# Designing a minibinder against lipoprotein NlpI

The target is lipoprotein NlpI from Rhodobacterales, or possibly one domain of it.

Target sequence: MSNKMWTYWADAPNEQAQSILDRGMAKRAAWDLLGAREDFDALIAYCPKYAEGYNQRAFVHFLSQNFQAALLDLDQALALSPDHVAALSGRALSLLGLNRIDEARETLQSALEMNPWLPERGMLDAGGALAPKGQDI

Starting binder: MKKYTPEELEQILLELIEAELGDSPQGRSIARSVHDHVSYMDPDMEIDEKGMRRILRTVLKIIRQAQ

Backbone model:
């Protein structure tokens, strides 16, 4: 069996789910965030155990500055796929947008254990948004 | 119909943050991280004026919440 199922979060479970995902992503790329959200709602209703549906809807919420809604969907994506690195990255940014700094830092640190090359790592550096006060000592 | 490369987007975001808020290492780290997350989620995304405004609003809201 191919290992692709465990590393390809954008590979939908069947052709119908793939069609809905692709349609929503095309609308998102065109900055039709409302239309994209509607497609991801339909995808989630059709495939409620598909983590990428929640991750994609969270990204739409994030781009709409709805950080709490994004966080709810990202938590669901991570419940389904705890190693979903993009969802961990989005969670850290969404928590930061809610001023939940300690949680954002812990989430980013977890994401970096899985992918040390994440460019968001710079937020942990001195002067960065997630640098803890007092840790410079 | 101007479309921006990821590098042009990052530079424009940094310039707008500096113009709006002055020298802000926290603001710059947030702008870079949001830009990088967008690029990671959709590496082929082309950013037009609408997309630029969306990303800037997101970055500014995060910066204001983190203060």
């Amino acid at each position: 069996m191919s290992n692709k199922m465990w590393t390809y979060w954008a590979d939908a479970p069947n052709e119908q789910a793939q069609s809905i995902l692709d349609r929503g992503m095309a609308k998102r790329a065109a900055w039709d965030l409302l239309g994209a959200r509607e497609d991801f709602d339909a995808l989630i209703a059709y495939c409620p155990k598909y983590a990428e549906g929640y991750n994609q809807r969270a990204f739409v919420h994030f781009l709409s500055q709805n950080f709490q809604a994004a966080l709810l969907d990202l938590d669901q994506a991570l419940a389904l796929s705890p190693d979903h690195v993009a969802a961990l990255s989005g969670r850290a940014l969404s928590l930061l947008g809610l001023n939940r700094i300690d949680e954002a830092r812990e989430t980013l640190q977890s994401a970096l254990e899985m992918n040390p090359w994440l460019p968001e790592r710079g937020m942990l550096d001195a002067g960065g948004a997630l640098a803890p006060k007092g840790q410079d000592i | 119909m101007k479309k921006y490369t990821p590098e042009e987007l990052e530079q424009i975001l940094l310039e707008l943050i500096e113009a709006e808020l002055g020298d802000s290492p926290q603001g710059r780290s947030i702008a870079r991280s949001v830009h990088d997350h967008v690029s990671y989620m959709d590496p082929d995304m082309e950013i037009d004026e609408k997309g630029m405004r969306r990303i800037l609003r997101t970055v500014l809201k995060i910066i204001r919440q983190a203060q």

All structures here are computed, and calculation rather than experiment decides whether a change strengthens binding, weakens it or leaves it alone.

## The binder's second and third helices

What happens when the starting binder takes Q26M, Y40Q, K50Q and R54Q together?

This variant is expected to be a much weaker binder, so the starting design remains the parent, the best design so far. In the parent, Q26 forms a backbone hydrogen bond with target G127, Y40 rests on target A86, and K50 and R54 lie against target W31. The variant has no reliable modelled placement, and no single substitution can be blamed.

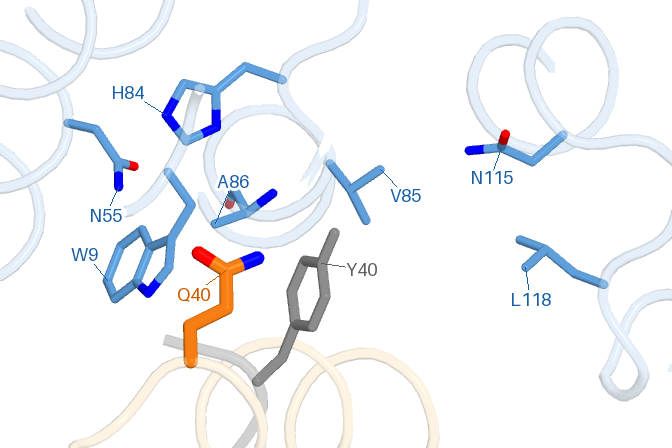
Y40Q near target V85, A86 and L118, with the old side chain in gray, the new one in orange and target residues in blue. Throughout, dashed lines are the polar contacts of just the one model drawn; the text counts only contacts that most of the models share.

How does the binder fare with H37Y, in the middle of helix 2?

The calculation favors it, and it becomes the parent. Histidine sits among target F59, S89, G90 and L93 and hydrogen-bonds to S89. Tyrosine gives up that bond but reaches target F62, while binder V34 gains contact with target L93. The larger ring probably fills this mostly nonpolar site better.

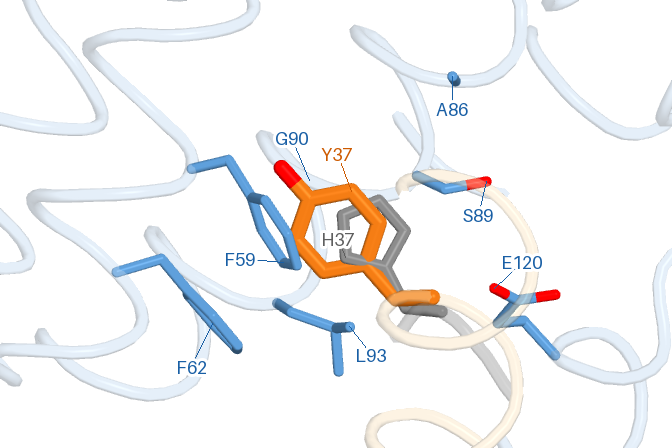
H37Y among target F59, F62, S89, G90 and L93.

What does R54I do on helix 3?

Predicted binding is about the same, and the parent stays. Isoleucine keeps arginine's contacts with target W31 and L33 and adds L63, though a backbone hydrogen bond to target Q65 disappears. Either side chain can apparently supply the nonpolar surface this patch needs.

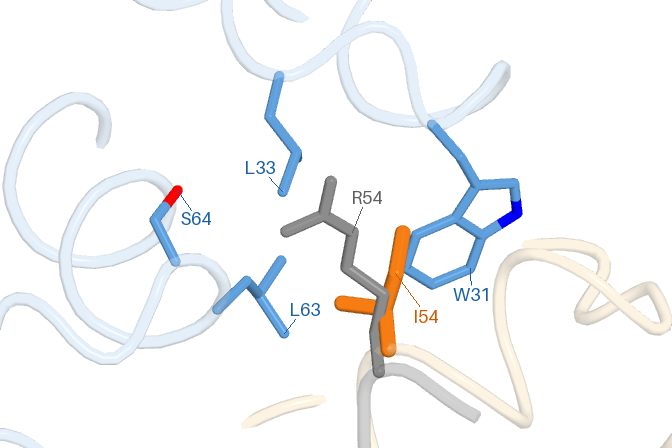
R54I beside target W31, L33 and L63.

What comes of combining I30F, I55F, R57H and I62F?

The set is strongly disfavored by the calculation and yields no trustworthy complex. In the parent, I30 meets target L96 and A129, I55 meets target W31, and I62 nestles among target F62, F67, L96 and G97. Binder R57 only grazes the target. Phenylalanines may crowd spaces that fit isoleucine, though the individual effects are unknown.

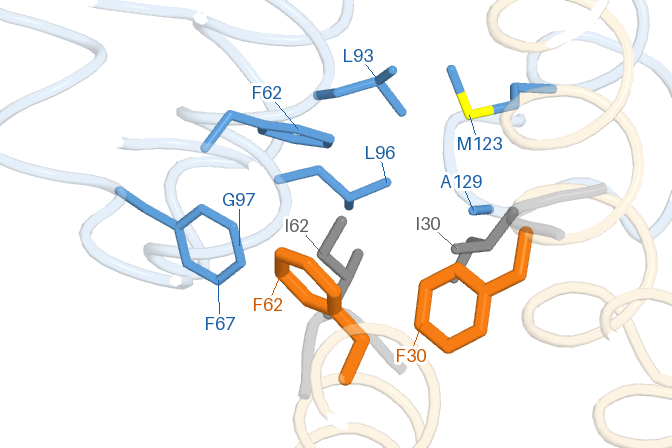
I62F and I30F, laid onto the earlier pose, near target F62, F67, L96 and A129.

## Helix 2 and the loop that follows it

What is the effect of D36I?

A weaker binder is expected, and the substitution is dropped. Aspartate lies against target P119 and E120, close to the latter's like charge. Isoleucine removes that repulsion but contacts target S89 instead, while binder I30 and I47 lose target A129 and W31. The branched, nonpolar side chain seems to shift the binder's seating.

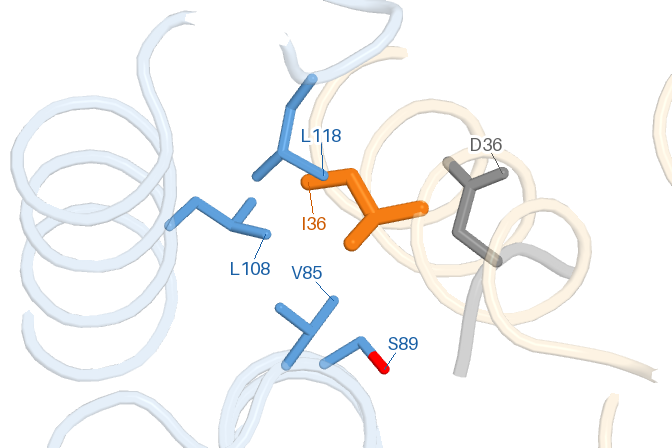
D36I near target V85, S89 and L118, with the old binder laid onto the new pose.

How do V38A and Y40K perform as a pair?

The calculation disfavors them heavily and finds no dependable binding arrangement. In the parent, V38 touches target F59 and Y40 touches target E120. Lysine might seem a natural partner for that glutamate, but the pair removes a ring and trims a nonpolar side chain, either of which could matter.

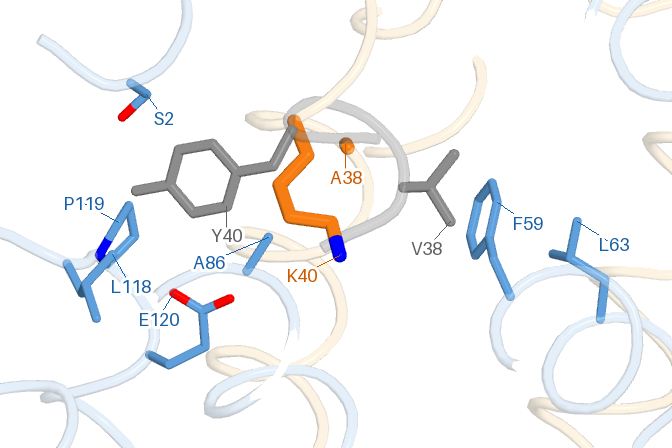
Y40K and V38A, laid onto the earlier pose, near target F59, A86 and E120.

What follows from D42E, P43A, T58F and I62Q?

The result is expected to be a far weaker binder, with no convincing placement. The parent's D42 forms a salt bridge with target R28, while P43 has no lasting contact. Binder T58 and I62 both press against target F62 and F67. Added bulk at 58 and polarity at 62 could each disturb that aromatic patch, but this round cannot separate them from the loop changes.

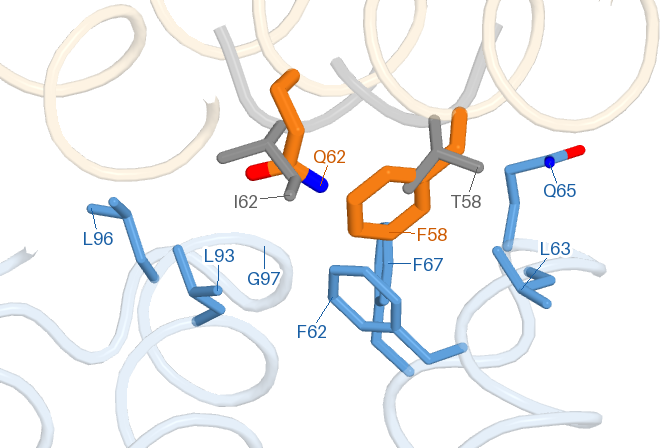
T58F and I62Q, laid onto the earlier pose, beside target F62, F67 and L96.

And D42K on its own?

It is sharply disfavored by the calculation. The salt bridge with target R28 is gone, and lysine finds no stable partner. Farther away, binder P25, Q26 and S29 lose interactions with target G127 and A129. A positive charge facing arginine plausibly unsettles the whole of helix 2.

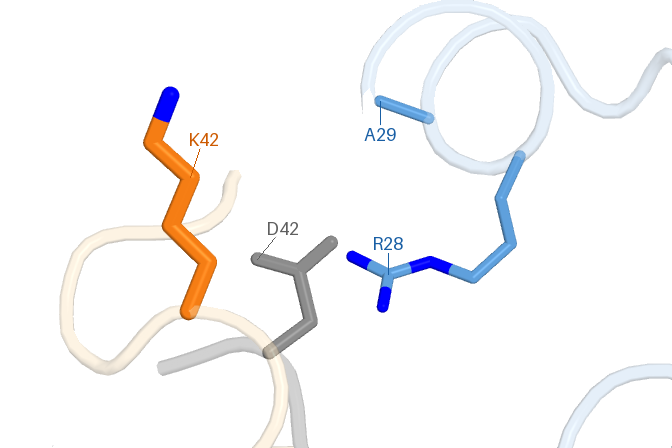
D42K near target R28 and A29.

## The helices around target F59 and F67

Where do D36S, V38A, K61A and A66N lead?

Together they give what is expected to be a stronger binder, and all four pass into the new parent. S36 replaces the like-charge encounter with a hydrogen bond to target E120. N66 keeps alanine's contact with target L96 and adds a hydrogen bond to its backbone. A38 still touches target F59, and A61 still touches target Q65 and F67.

The new polar interactions are a plausible source of the gain, though neither is tested alone. Since V38A is tolerated here, suspicion for the earlier pair shifts toward Y40K.

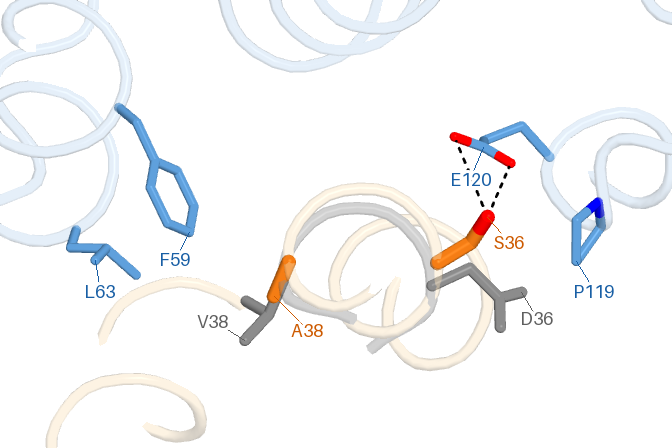
D36S and V38A near target F59, P119 and E120.

What does R54I do in this new parent?

Again the predicted binding barely moves, and arginine stays. Isoleucine holds target W31 and L33 and adds L63, as before. An extra contact evidently need not improve a design.

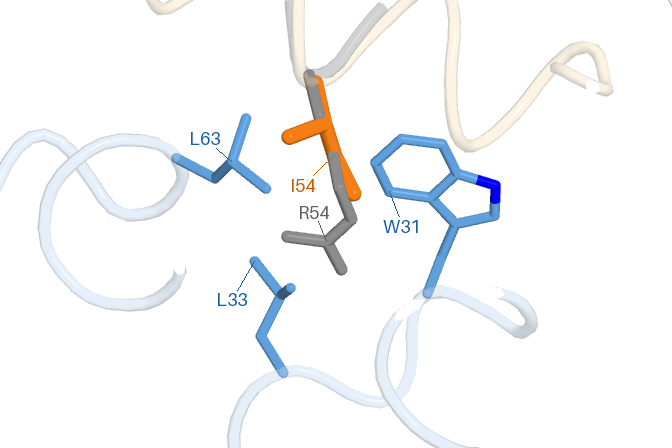
R54I against target W31, L33 and L63.

What about returning to valine with A38V, alongside R57N?

The pair is favored by the calculation and is carried forward. Valine contacts target F59, as alanine does, and N57 skims target Q65, as arginine does. Nearby, binder Y40 gains contact with target S89 and a hydrogen bond to E120, although binder S33, V34 and S36 each lose a contact. Valine may seat helix 2 better, but its share cannot be separated from that of R57N.

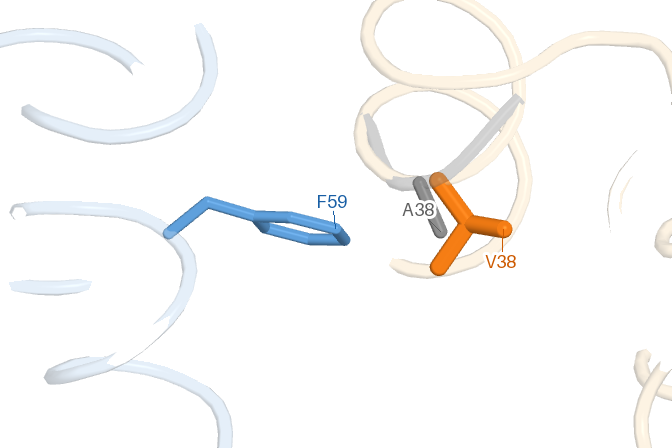
A38V against target F59.

## The length of helix 2 and its neighbours

How does the design respond to P25K with M45L?

It is expected to be a weaker binder than the parent, which is retained. K25 touches target G127 just as proline does. L45 keeps target W31 but trades methionine's contact with F59 for A29, and binder Y40 loses its hydrogen bond to target E120. Leucine's shorter reach may matter, as may the loss of proline's rigidity.

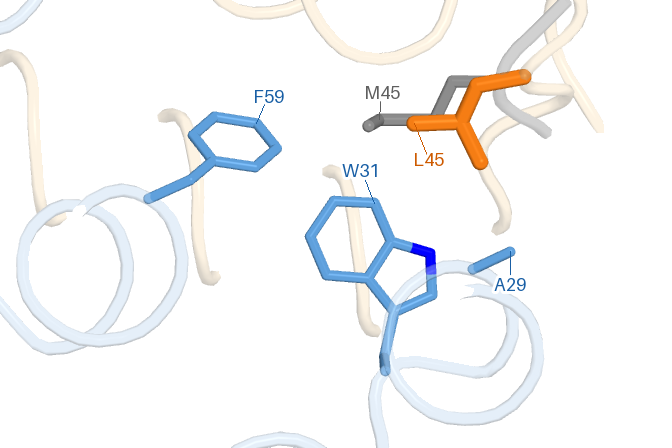
M45L near target A29, W31 and F59.

What happens with S33G and Y37H?

The calculation disfavors this pair. Serine rests on target L93 and M123, which glycine hardly reaches. Histidine hydrogen-bonds to target S89 and E120 but loses F62, and binder I30 and V34 lose target L96 and L93. As with H37Y, nonpolar packing seems to outweigh histidine's hydrogen bonds, although glycine may also loosen the helix.

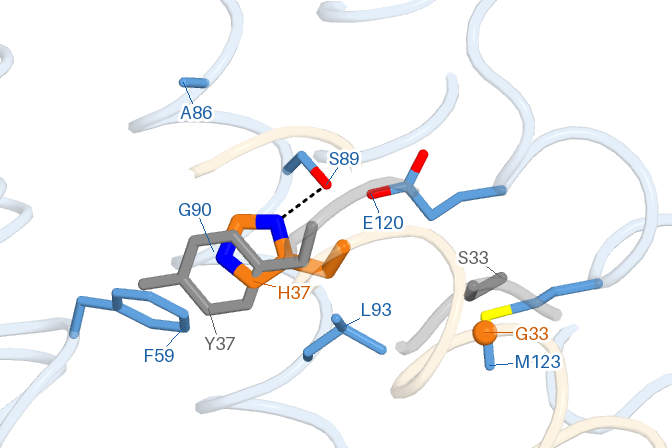
Y37H and S33G among target F59, S89, L93, E120 and M123.

What is the outcome of Q26V with T58F?

A much weaker binder is expected, and no credible complex emerges. The parent's Q26 bonds backbone to backbone with target G127. Its T58 fits against target F62 and F67 and hydrogen-bonds to the backbone of L63. Both variants containing T58F fare badly, which suggests too little room for a ring, but neither isolates it.

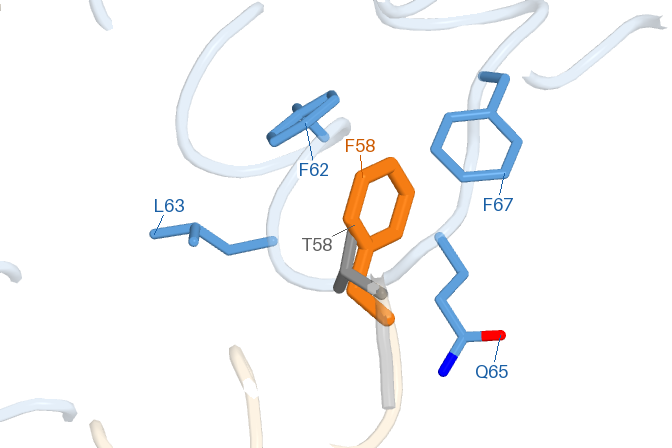
T58F, laid onto the earlier pose, near target F62, L63, Q65 and F67.

How do S36M and Q65E compare with the parent?

They are disfavored by the calculation. M36 keeps target E120 and adds P119, while binder E65 touches target G97 and N99 just as glutamine does. The contacts do not explain the decline, though D36I also placed a larger nonpolar residue at 36 and lost ground.

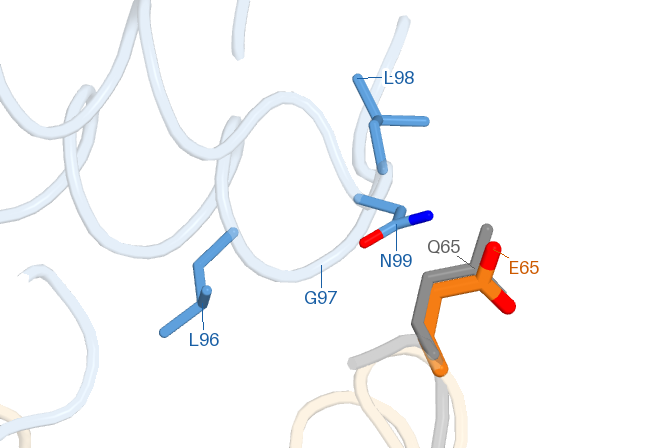
Binder Q65E beside target G97 and N99.

What do S29L and Y37M bring?

This is expected to be a far weaker binder. Leucine adds contacts with target L108 and L130 but cannot make serine's hydrogen bond to the backbone of target A129. Binder Q26 also loses its bond to target G127. Methionine keeps most of tyrosine's neighbours but not target S89. A disrupted hold on the target loop, the missing ring, or both could be responsible.

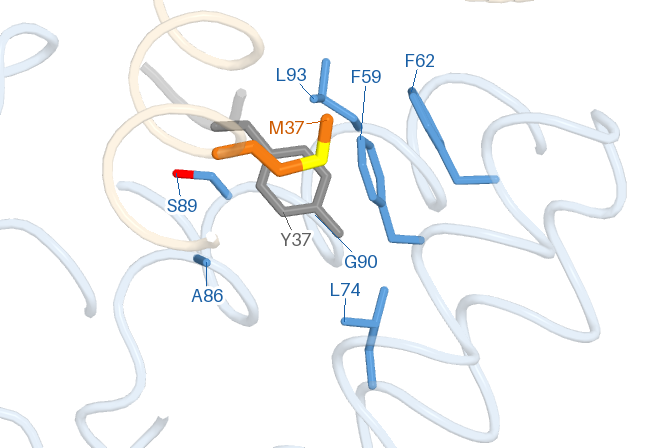
Y37M among target F59, F62, S89, G90 and L93.

## The two ends of helix 3

What does Q65F do near the binder's C-terminus?

The calculation strongly disfavors this single substitution, and the variant has no reliable placement. Glutamine lies against target G97 and N99. That backbone-rich, polar edge probably offers a poor home for a bulky aromatic ring.

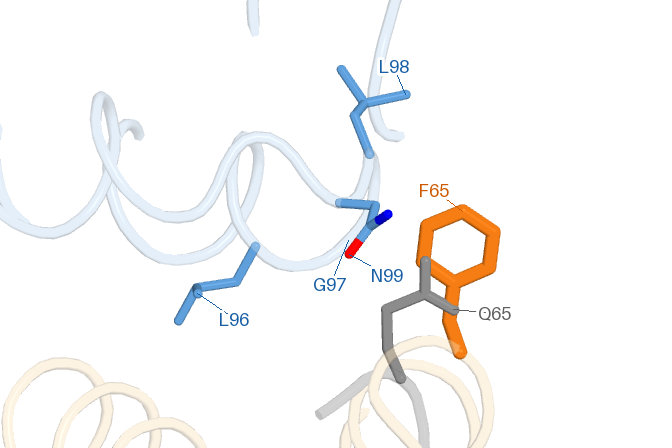
Binder Q65F near target L96, G97, L98 and N99.

How does D48P fare in the loop before helix 3?

It is expected to bind about as well as the parent, which is kept. Proline settles against target W31, which aspartate only brushes, but binder M45 loses its own contact with that ring. The changes may simply offset each other.

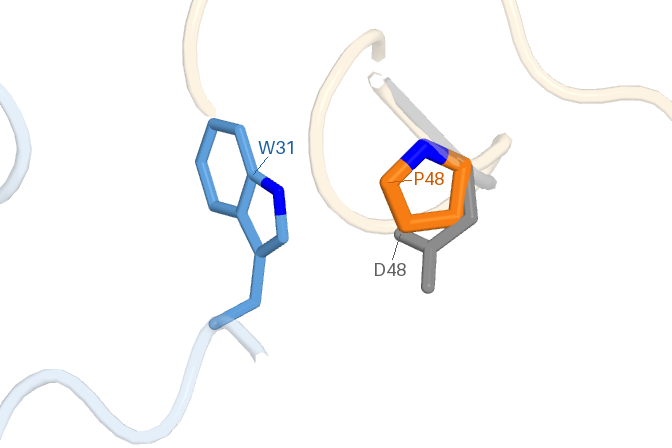
D48P beside target W31.

## The whole interface

The best design is the parent produced by A38V and R57N. It differs from the start by D36S, H37Y, R57N, K61A and A66N, and is expected to be a much stronger binder, with a confidently modelled interface.

Final binder: MKKYTPEELEQILLELIEAELGDSPQGRSIARSVHSYVSYMDPDMEIDEKGMRRILNTVLAIIRQNQ

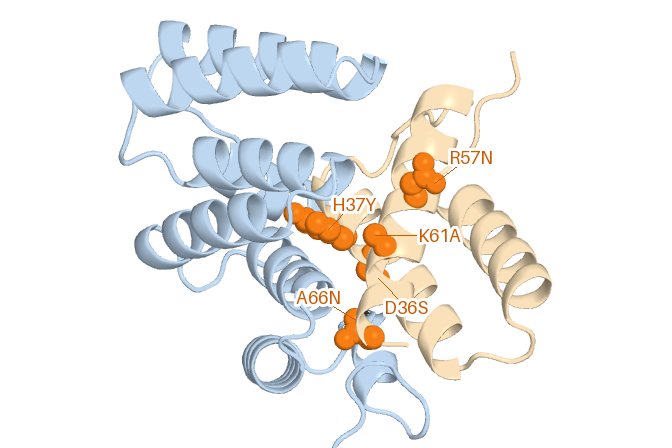
The final complex, with the target in pale blue, the binder in pale orange and side chains that differ from the start as orange spheres.

The predictions favor a nonpolar centre with well-placed polar groups around it. The clearest single-substitution evidence supports tyrosine at binder 37, against target F59, F62 and L93, aspartate at 42, facing target R28, and glutamine rather than phenylalanine at 65. Around target W31, there is more freedom: binder 54 accepts arginine or isoleucine, and 48 accepts aspartate or proline.

Evidence from combined substitutions is less certain. It favors small serines at binder 29, 33 and 36, valine at 38 and methionine at 45 against target F59, and tyrosine at 40 by target E120. On helix 3, it favors compact T58 and I62 against target F62 and F67, with asparagine at 66 reaching the backbone of target L96.

The predictions argue against a positive charge at binder 42, larger nonpolar residues at 36, and phenylalanines at the close-fitting helix positions. They also favor preserving the hydrogen bonds from binder Q26 and S29 to the target's G127–A129 loop.